Student: The target is 30S ribosomal protein S25e from Pyrodictium: MSERSGREYTAFVPESLYKRISKEIKKEKFVTPYMVAEKYNMTVSLAKQVLRRLEKEGIVELYAPNRRAPIYIIKS

The starting nanobody is: QVQLVESGGGSVQPGGSLRLSCVVSGYTSSIDMYGWFRQVPGKGLEWVSGILRKSGRAYYADSVKGRFTISQDNAKNTVYLQMNSLKPEDTAMYYCAALEVDSKKITVTEYWGKGTQVTVSS

Folding the sequences together gives this model.
């Protein structure tokens, strides 16, 4: 998968990037999939997958006021 | 307690521009994010854009990126959405929202305006 094809996306998040996201996100109060996608240069779909993994690991909790704009709150 | 009032909607031709305003009143220092949402009749609410109150960092849905700009003037407690290159599919009721996140309680308090209509048609 090419990151230089006119839009950037990946099918997978490398484990080193996941660990970096996991560490850096703990400094935030909350994030959305769009915030993750922009900061880490990935598709929104992949950002949602990252956030679901962080949720399963207990790092964030989903607050979904509607199905189109989920907010993930960082658990302190 | 926070109240939001949108204005600036109207009818424009395709390719036109509109600037929406959202005047925010009440206790705003706890607001974490302002956002714009839109709703087409018969469809669900769609997130359009958001801005973090403290940092000013802005985010956009892919469908509006490059055409819309969200901004804020915290001295006037006003949030703006500049909409350029408008298309018929941008026709919707546009709502301003403010979000207050409590990470200790894992809750979000939401404040919503009543909306302003945008119609893009020839």
């Amino acid at each position: 998968m090419s990151e230089r094809s006119g839009r950037e996306y990946t099918a997978f998040v490398p484990e080193s990037l996941y660990k970096r996201i996991s560490k850096e996100i703990k400094k935030e109060k909350f994030v959305t999939p769009y915030m993750v996608a922009e900061k880490y240069n990935m598709t929104v779909s992949l950002a949602k997958q990252v956030l679901r993994r962080l949720e399963k690991e207990g790092i964030v909790e989903l607050y979904a006021p509607n199905r189109r704009a989920p907010i993930y709150i960082i658990k302190s | 307690q926070v109240q939001l009032v949108e204005s600036g909607g109207g009818s424009v031709q395709p390719g036109g521009s509109l600037r929406l305003s959202c005047v925010v009143s009440g206790y705003t220092s706890s607001i974490d994010m302002y956002g714009w949402f839109r709703q087409v009749p018969g469809k669900g609410l769609e997130w359009v854009s958001g801005i973090l109150r403290k940092s000013g960092r802005a985010y956009y849905a892919d469908s509006v990126k490059g055409r819309f700009t969200i901004s804020q003037d915290n001295a006037k407690n006003t949030v703006y959405l500049q909409m350029n290159s408008l298309k018929p599919e941008d026709t919707a009721m546009y709502y301003c929202a403010a979000l207050e996140v409590d990470s200790k309680k894992i809750t979000v308090t939401e404040y919503w305006g009543k909306g302003t209509q945008v119609t893009v048609s020839s």

Tutor: All structures and outcomes here are computed predictions, and none has been confirmed by experiment.

Student: Numbering each chain sequentially, the first candidate has V108S in the binder's CDR3. What happens?

Tutor: Predicted affinity decreases sharply. Valine rests against the target's Y63, whereas the serine candidate cannot be placed reliably on the target. A small polar side chain is probably a poor partner for that aromatic ring. The starting design remains the reference, meaning the best so far, on which each new candidate is built.

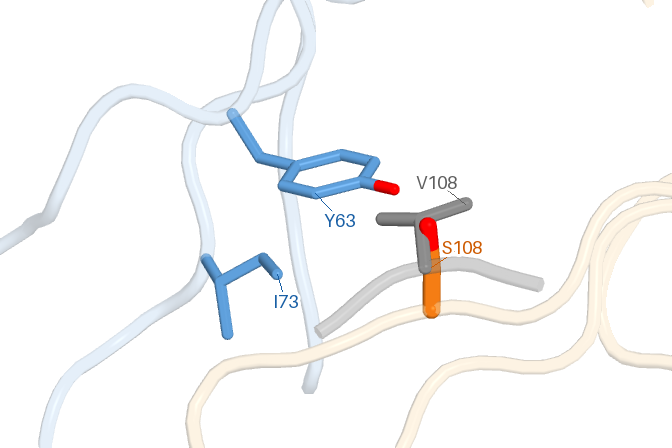
V108S beside target Y63 and I73, with the old side chain gray, the new one orange and target residues blue. Each close-up shows one of several predicted models, with close polar atoms joined by dashes; the description keeps to bonds found in a majority of the models.

Student: What about L52R in CDR2 together with V108I?

Tutor: That pair comes out behind in the prediction. Binder L52 lies against target F30 and M35. Arginine keeps M35, forms a salt bridge with E28 and hydrogen bonds to the F30 backbone, while binder D32 loses touch with F30. Isoleucine at 108 stays on target Y63, adds a backbone hydrogen bond to it and reaches I71 and I73. These mostly added contacts don't explain the decline, and neither mutation can be blamed alone.

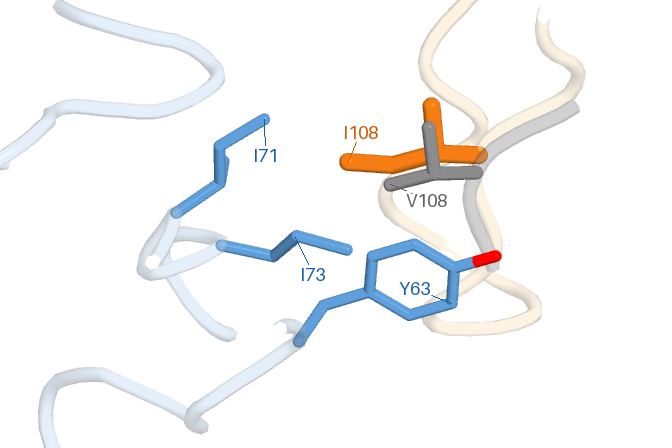
V108I with target Y63, I71 and I73.

Student: How does Y59R, also in CDR2, fare?

Tutor: The modelled interaction gets much weaker. The tyrosine sits against M35 and E38 on a target helix, and with arginine no dependable binding arrangement emerges. A positive charge near E38 might look attractive, but this spot seems to need nonpolar packing more.

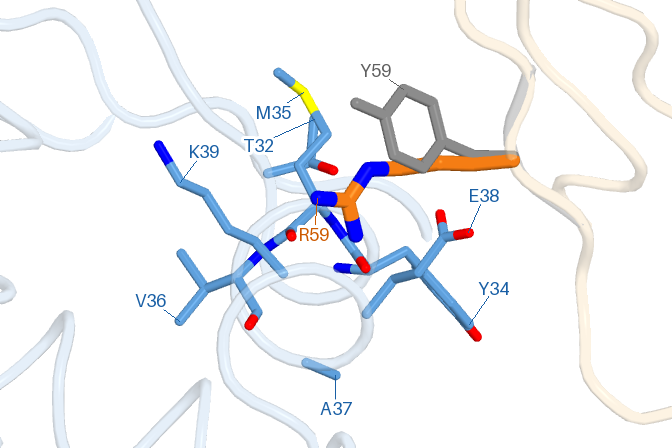
Y59R laid onto the reference's pose, near target Y34, M35, E38 and K39.

Student: And L99Y with E100I, both in CDR3?

Tutor: Predicted affinity increases, and this candidate becomes the reference. Binder L99 only grazes target I71, while tyrosine packs against it, and binder M33 now reaches I71 too. Position 100 has no lasting target contact as either residue. Better coverage of the hydrophobic I71 is a plausible reason, although removing the glutamate's charge could also matter.

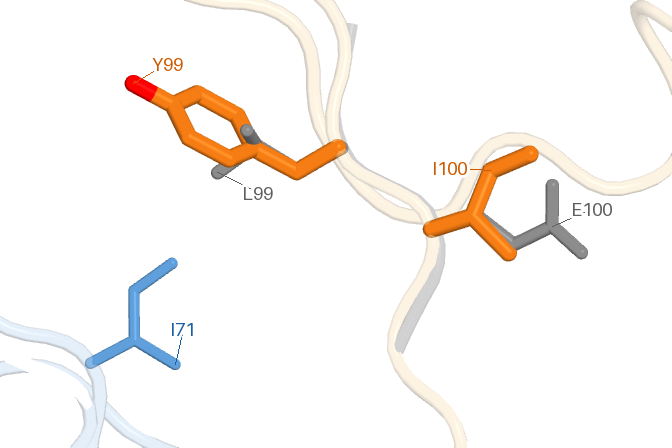
L99Y and E100I with target I71.

Student: Suppose Y99L restores the leucine, alongside I106V in the same loop?

Tutor: This candidate is predicted to bind more weakly, so Y99 and I106 stay. Leucine again hardly reaches target I71, and binder M33 loses that contact. Meanwhile, I106 spans target E61, I73 and K75, but the shorter valine misses K75. Either loss of packing could be responsible.

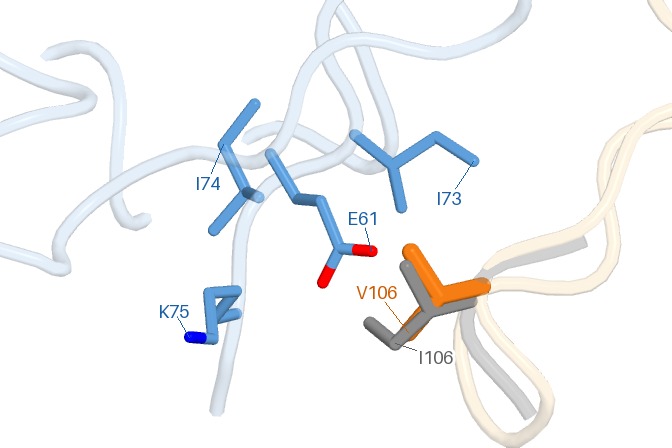
I106V with target E61, I73, I74 and K75.

Student: What does D32S do in CDR1?

Tutor: It is computed to be strongly unfavorable. The aspartate lies against target K29 and F30 and forms a salt bridge with the lysine. With serine, the binder's placement becomes uncertain. Serine is neutral and shorter, so the missing charge pair is a likely cause.

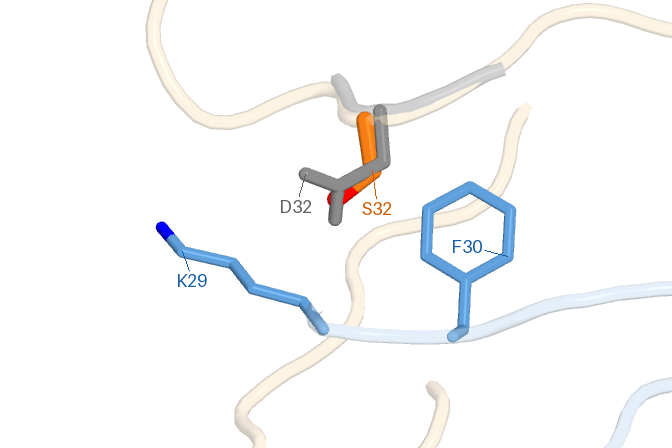
D32S beside target K29 and F30.

Student: Back at position 59, how does Y59L compare?

Tutor: Predicted affinity is essentially unchanged, and the reference keeps its tyrosine. That ring now touches target Y34 as well as M35 and E38. Leucine retains M35 and E38, and binder R57 gains a hydrogen bond to the M35 backbone. This suggests that the ring and hydroxyl are dispensable if a nonpolar side chain still covers the helix.

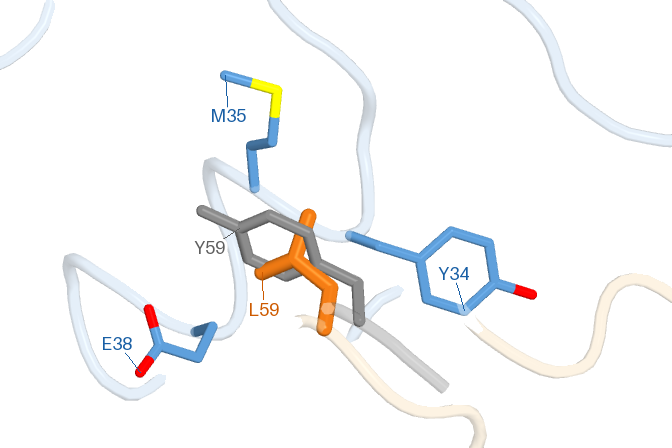
Y59L with target Y34, M35 and E38.

Student: What comes of combining D32Y and I106R?

Tutor: The candidate falls far behind in the prediction, with no trustworthy position on the target. Tyrosine cannot reproduce the aspartate's salt bridge to target K29, and arginine puts a charge where isoleucine meets E61, I73 and K75. Given the D32S result, losing the aspartate might be enough, so the arginine's own effect is unknown.

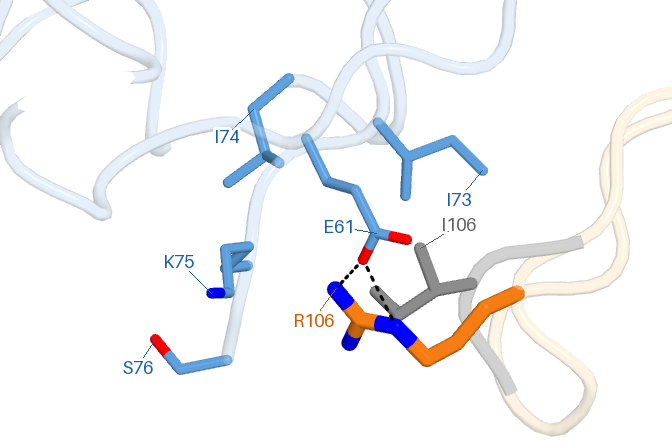
I106R near target E61, I73 and K75.

Student: And a lysine at 59, Y59K?

Tutor: Predicted affinity drops steeply. The tyrosine's packing on target Y34, M35 and E38 gives way to a complex too uncertain to read contacts from. With leucine tolerated and both arginine and lysine disfavored, the position appears to want a hydrophobic surface and to reject long, positively charged chains.

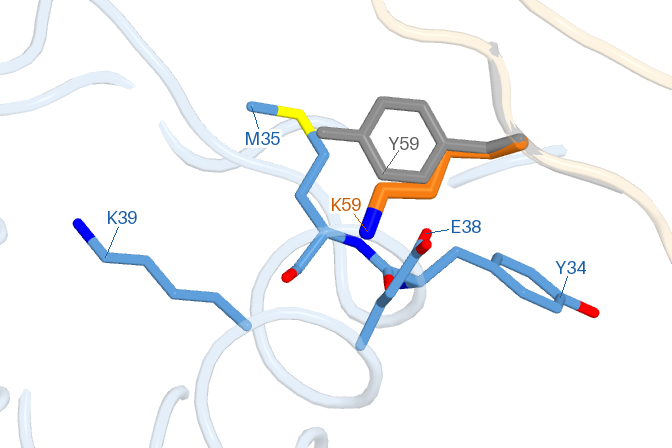
Y59K laid onto the reference's pose, near target Y34, M35, E38 and K39.

Student: How about E110F in CDR3?

Tutor: The modelled interaction gets weaker. The glutamate hydrogen bonds to target Y63 and touches P65. Phenylalanine lies against Y63, P65 and I71 but cannot make that bond. Nearby, binder V108 gains contact with I71 while M33 loses it. The extra nonpolar contact apparently fails to make up for what is lost.

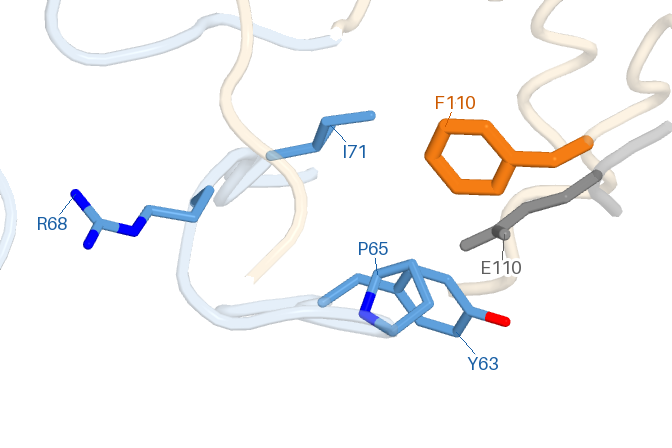
E110F with target Y63, P65, R68 and I71.

Student: What is the effect of I106H?

Tutor: It is computed to be unfavorable. Histidine hydrogen bonds to target E61 and still touches K75, but gives up the isoleucine's packing on I73. Covering that hydrophobic strand residue is probably worth more than the new polar bond.

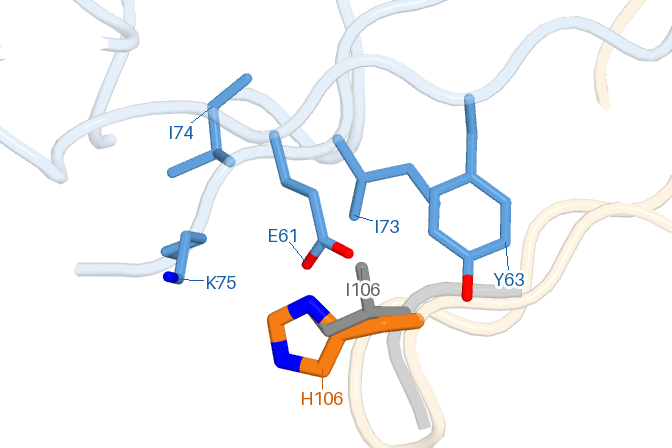
I106H near target E61, I73 and K75.

Student: Where does L52W leave the design?

Tutor: Far behind the reference in the prediction. Leucine fits against target F30 and M35, whereas the tryptophan candidate has no well-defined docking position. Tryptophan is also largely hydrophobic, so its bulk or rigid shape is the likely difficulty.

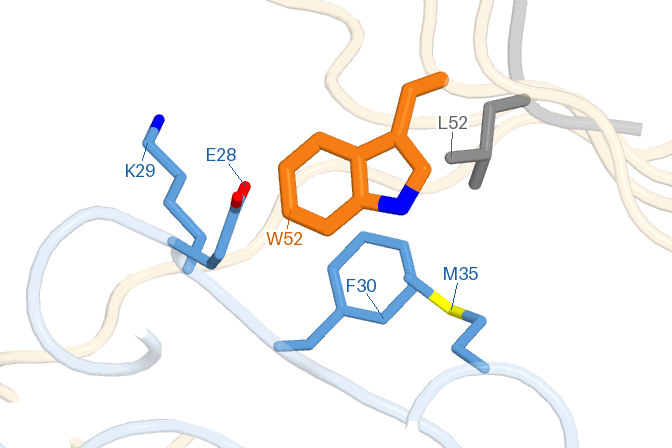
L52W with target E28, K29, F30 and M35.

Student: What about I106L?

Tutor: This candidate is predicted to bind more tightly and becomes the reference. Leucine touches the same target residues as isoleucine, E61, I73 and K75, while binder V108 gains contact with I71. The two side chains have equal size and differ in where they branch, so leucine may simply fit this strand surface better.

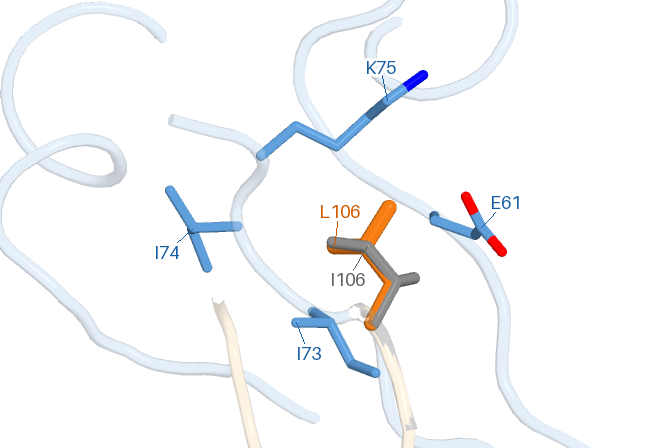
I106L with target E61, I73, I74 and K75.

Student: How does V101A, also in CDR3, turn out?

Tutor: The modelled interaction gets far weaker, and the binder's position is no longer clear. Valine nestles against target K29, F30 and I73, and its backbone hydrogen bonds to K29. Alanine could in principle keep a backbone bond, which points to lost side-chain packing as the cause.

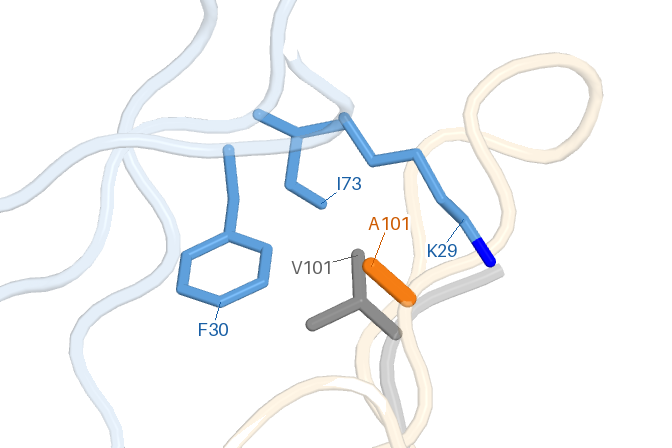
V101A with target K29, F30 and I73.

Student: And S103Q, a little further along the loop?

Tutor: It comes out ahead in the prediction and is carried into the reference. Serine only brushes target K29, I73 and I74. Glutamine packs against K29 and I73 and hydrogen bonds to the I74 backbone. Its extra length seems to close a gap and bring the amide within reach of a partner.

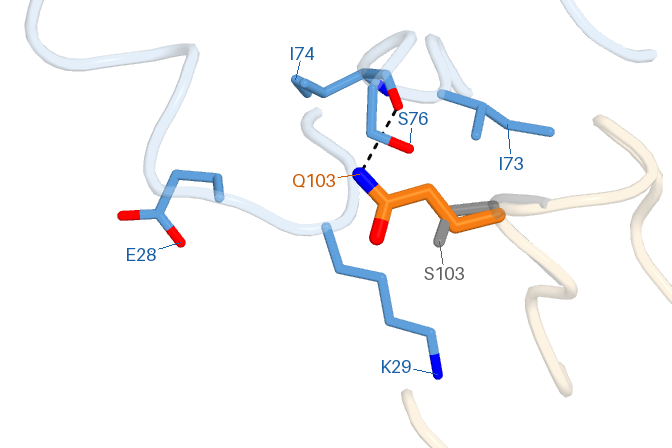
S103Q near target K29, I73 and I74.

Student: What happens with L106G?

Tutor: Predicted affinity decreases greatly. Leucine covers target E61, I73 and K75, while glycine scarcely meets E61 and I73 and loses K75. Removing the side chain probably leaves that patch exposed and may also loosen the loop.

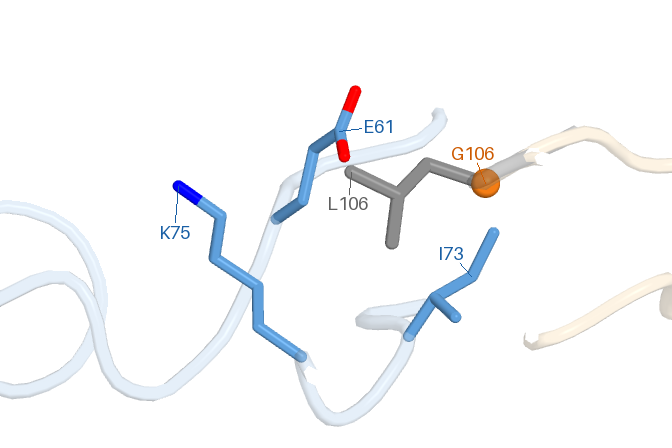
L106G with target E61, I73 and K75.

Student: And L52E paired with V108L?

Tutor: That candidate is predicted to bind much more weakly. Glutamate at 52 gives up the packing on target F30 and M35 and sits close to the similarly charged E28. Leucine at 108 keeps target Y63 and I71 and adds a backbone hydrogen bond to Y63, but lacks the I73 contact that valine has in this reference. Binder M33 also loses I71, and binder R57 loses its salt bridge to E38. Charge repulsion and lost packing are plausible causes, though the mutations' effects cannot be separated.

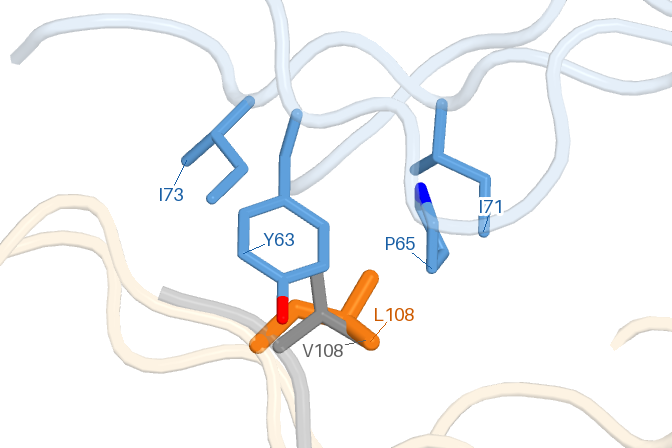
V108L with target Y63, P65, I71 and I73.

Student: Which design is best overall?

Tutor: The one carrying L99Y, E100I, S103Q and I106L. It comes out far ahead of the start in the prediction, with moderate confidence in its modelled interface.

Its sequence is: QVQLVESGGGSVQPGGSLRLSCVVSGYTSSIDMYGWFRQVPGKGLEWVSGILRKSGRAYYADSVKGRFTISQDNAKNTVYLQMNSLKPEDTAMYYCAAYIVDQKKLTVTEYWGKGTQVTVSS

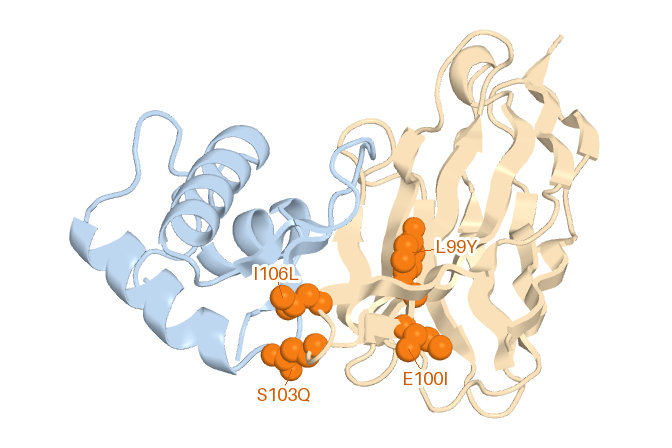
The whole final complex, with the target pale blue, the binder pale orange and the side chains that differ from the start as orange spheres.

Student: So what does this target want from a binder?

Tutor: The predictions favor a CDR3 that covers the target's Y63, I71 and I73 with well-fitted nonpolar side chains. That means valine at 101 and 108, and leucine at 106 ahead of isoleucine. Tyrosine at 99 adds packing on I71, although its benefit appears only in combination with I100. Polar residues suit places where they reach a specific partner: binder D32 with target K29, Q103 with the I74 backbone, and E110 with Y63.

Around target F30, Y34 and M35, the predictions favor leucine at binder position 52 and tyrosine or leucine at 59. Binder M33 and W47 also pack there, and R57 pairs with target E38, but no candidate varies those residues.

They disfavor shrinking 101, 106 or 108, removing the negative charge at 32, and placing a positive charge at 59 or tryptophan at 52. Charged residues at 52 also look doubtful, though they occur only in paired mutations. Histidine at 106 and phenylalanine at 110 each gain a contact at the cost of an existing one, and the predictions favor keeping the packing on I73 and the hydrogen bond to Y63.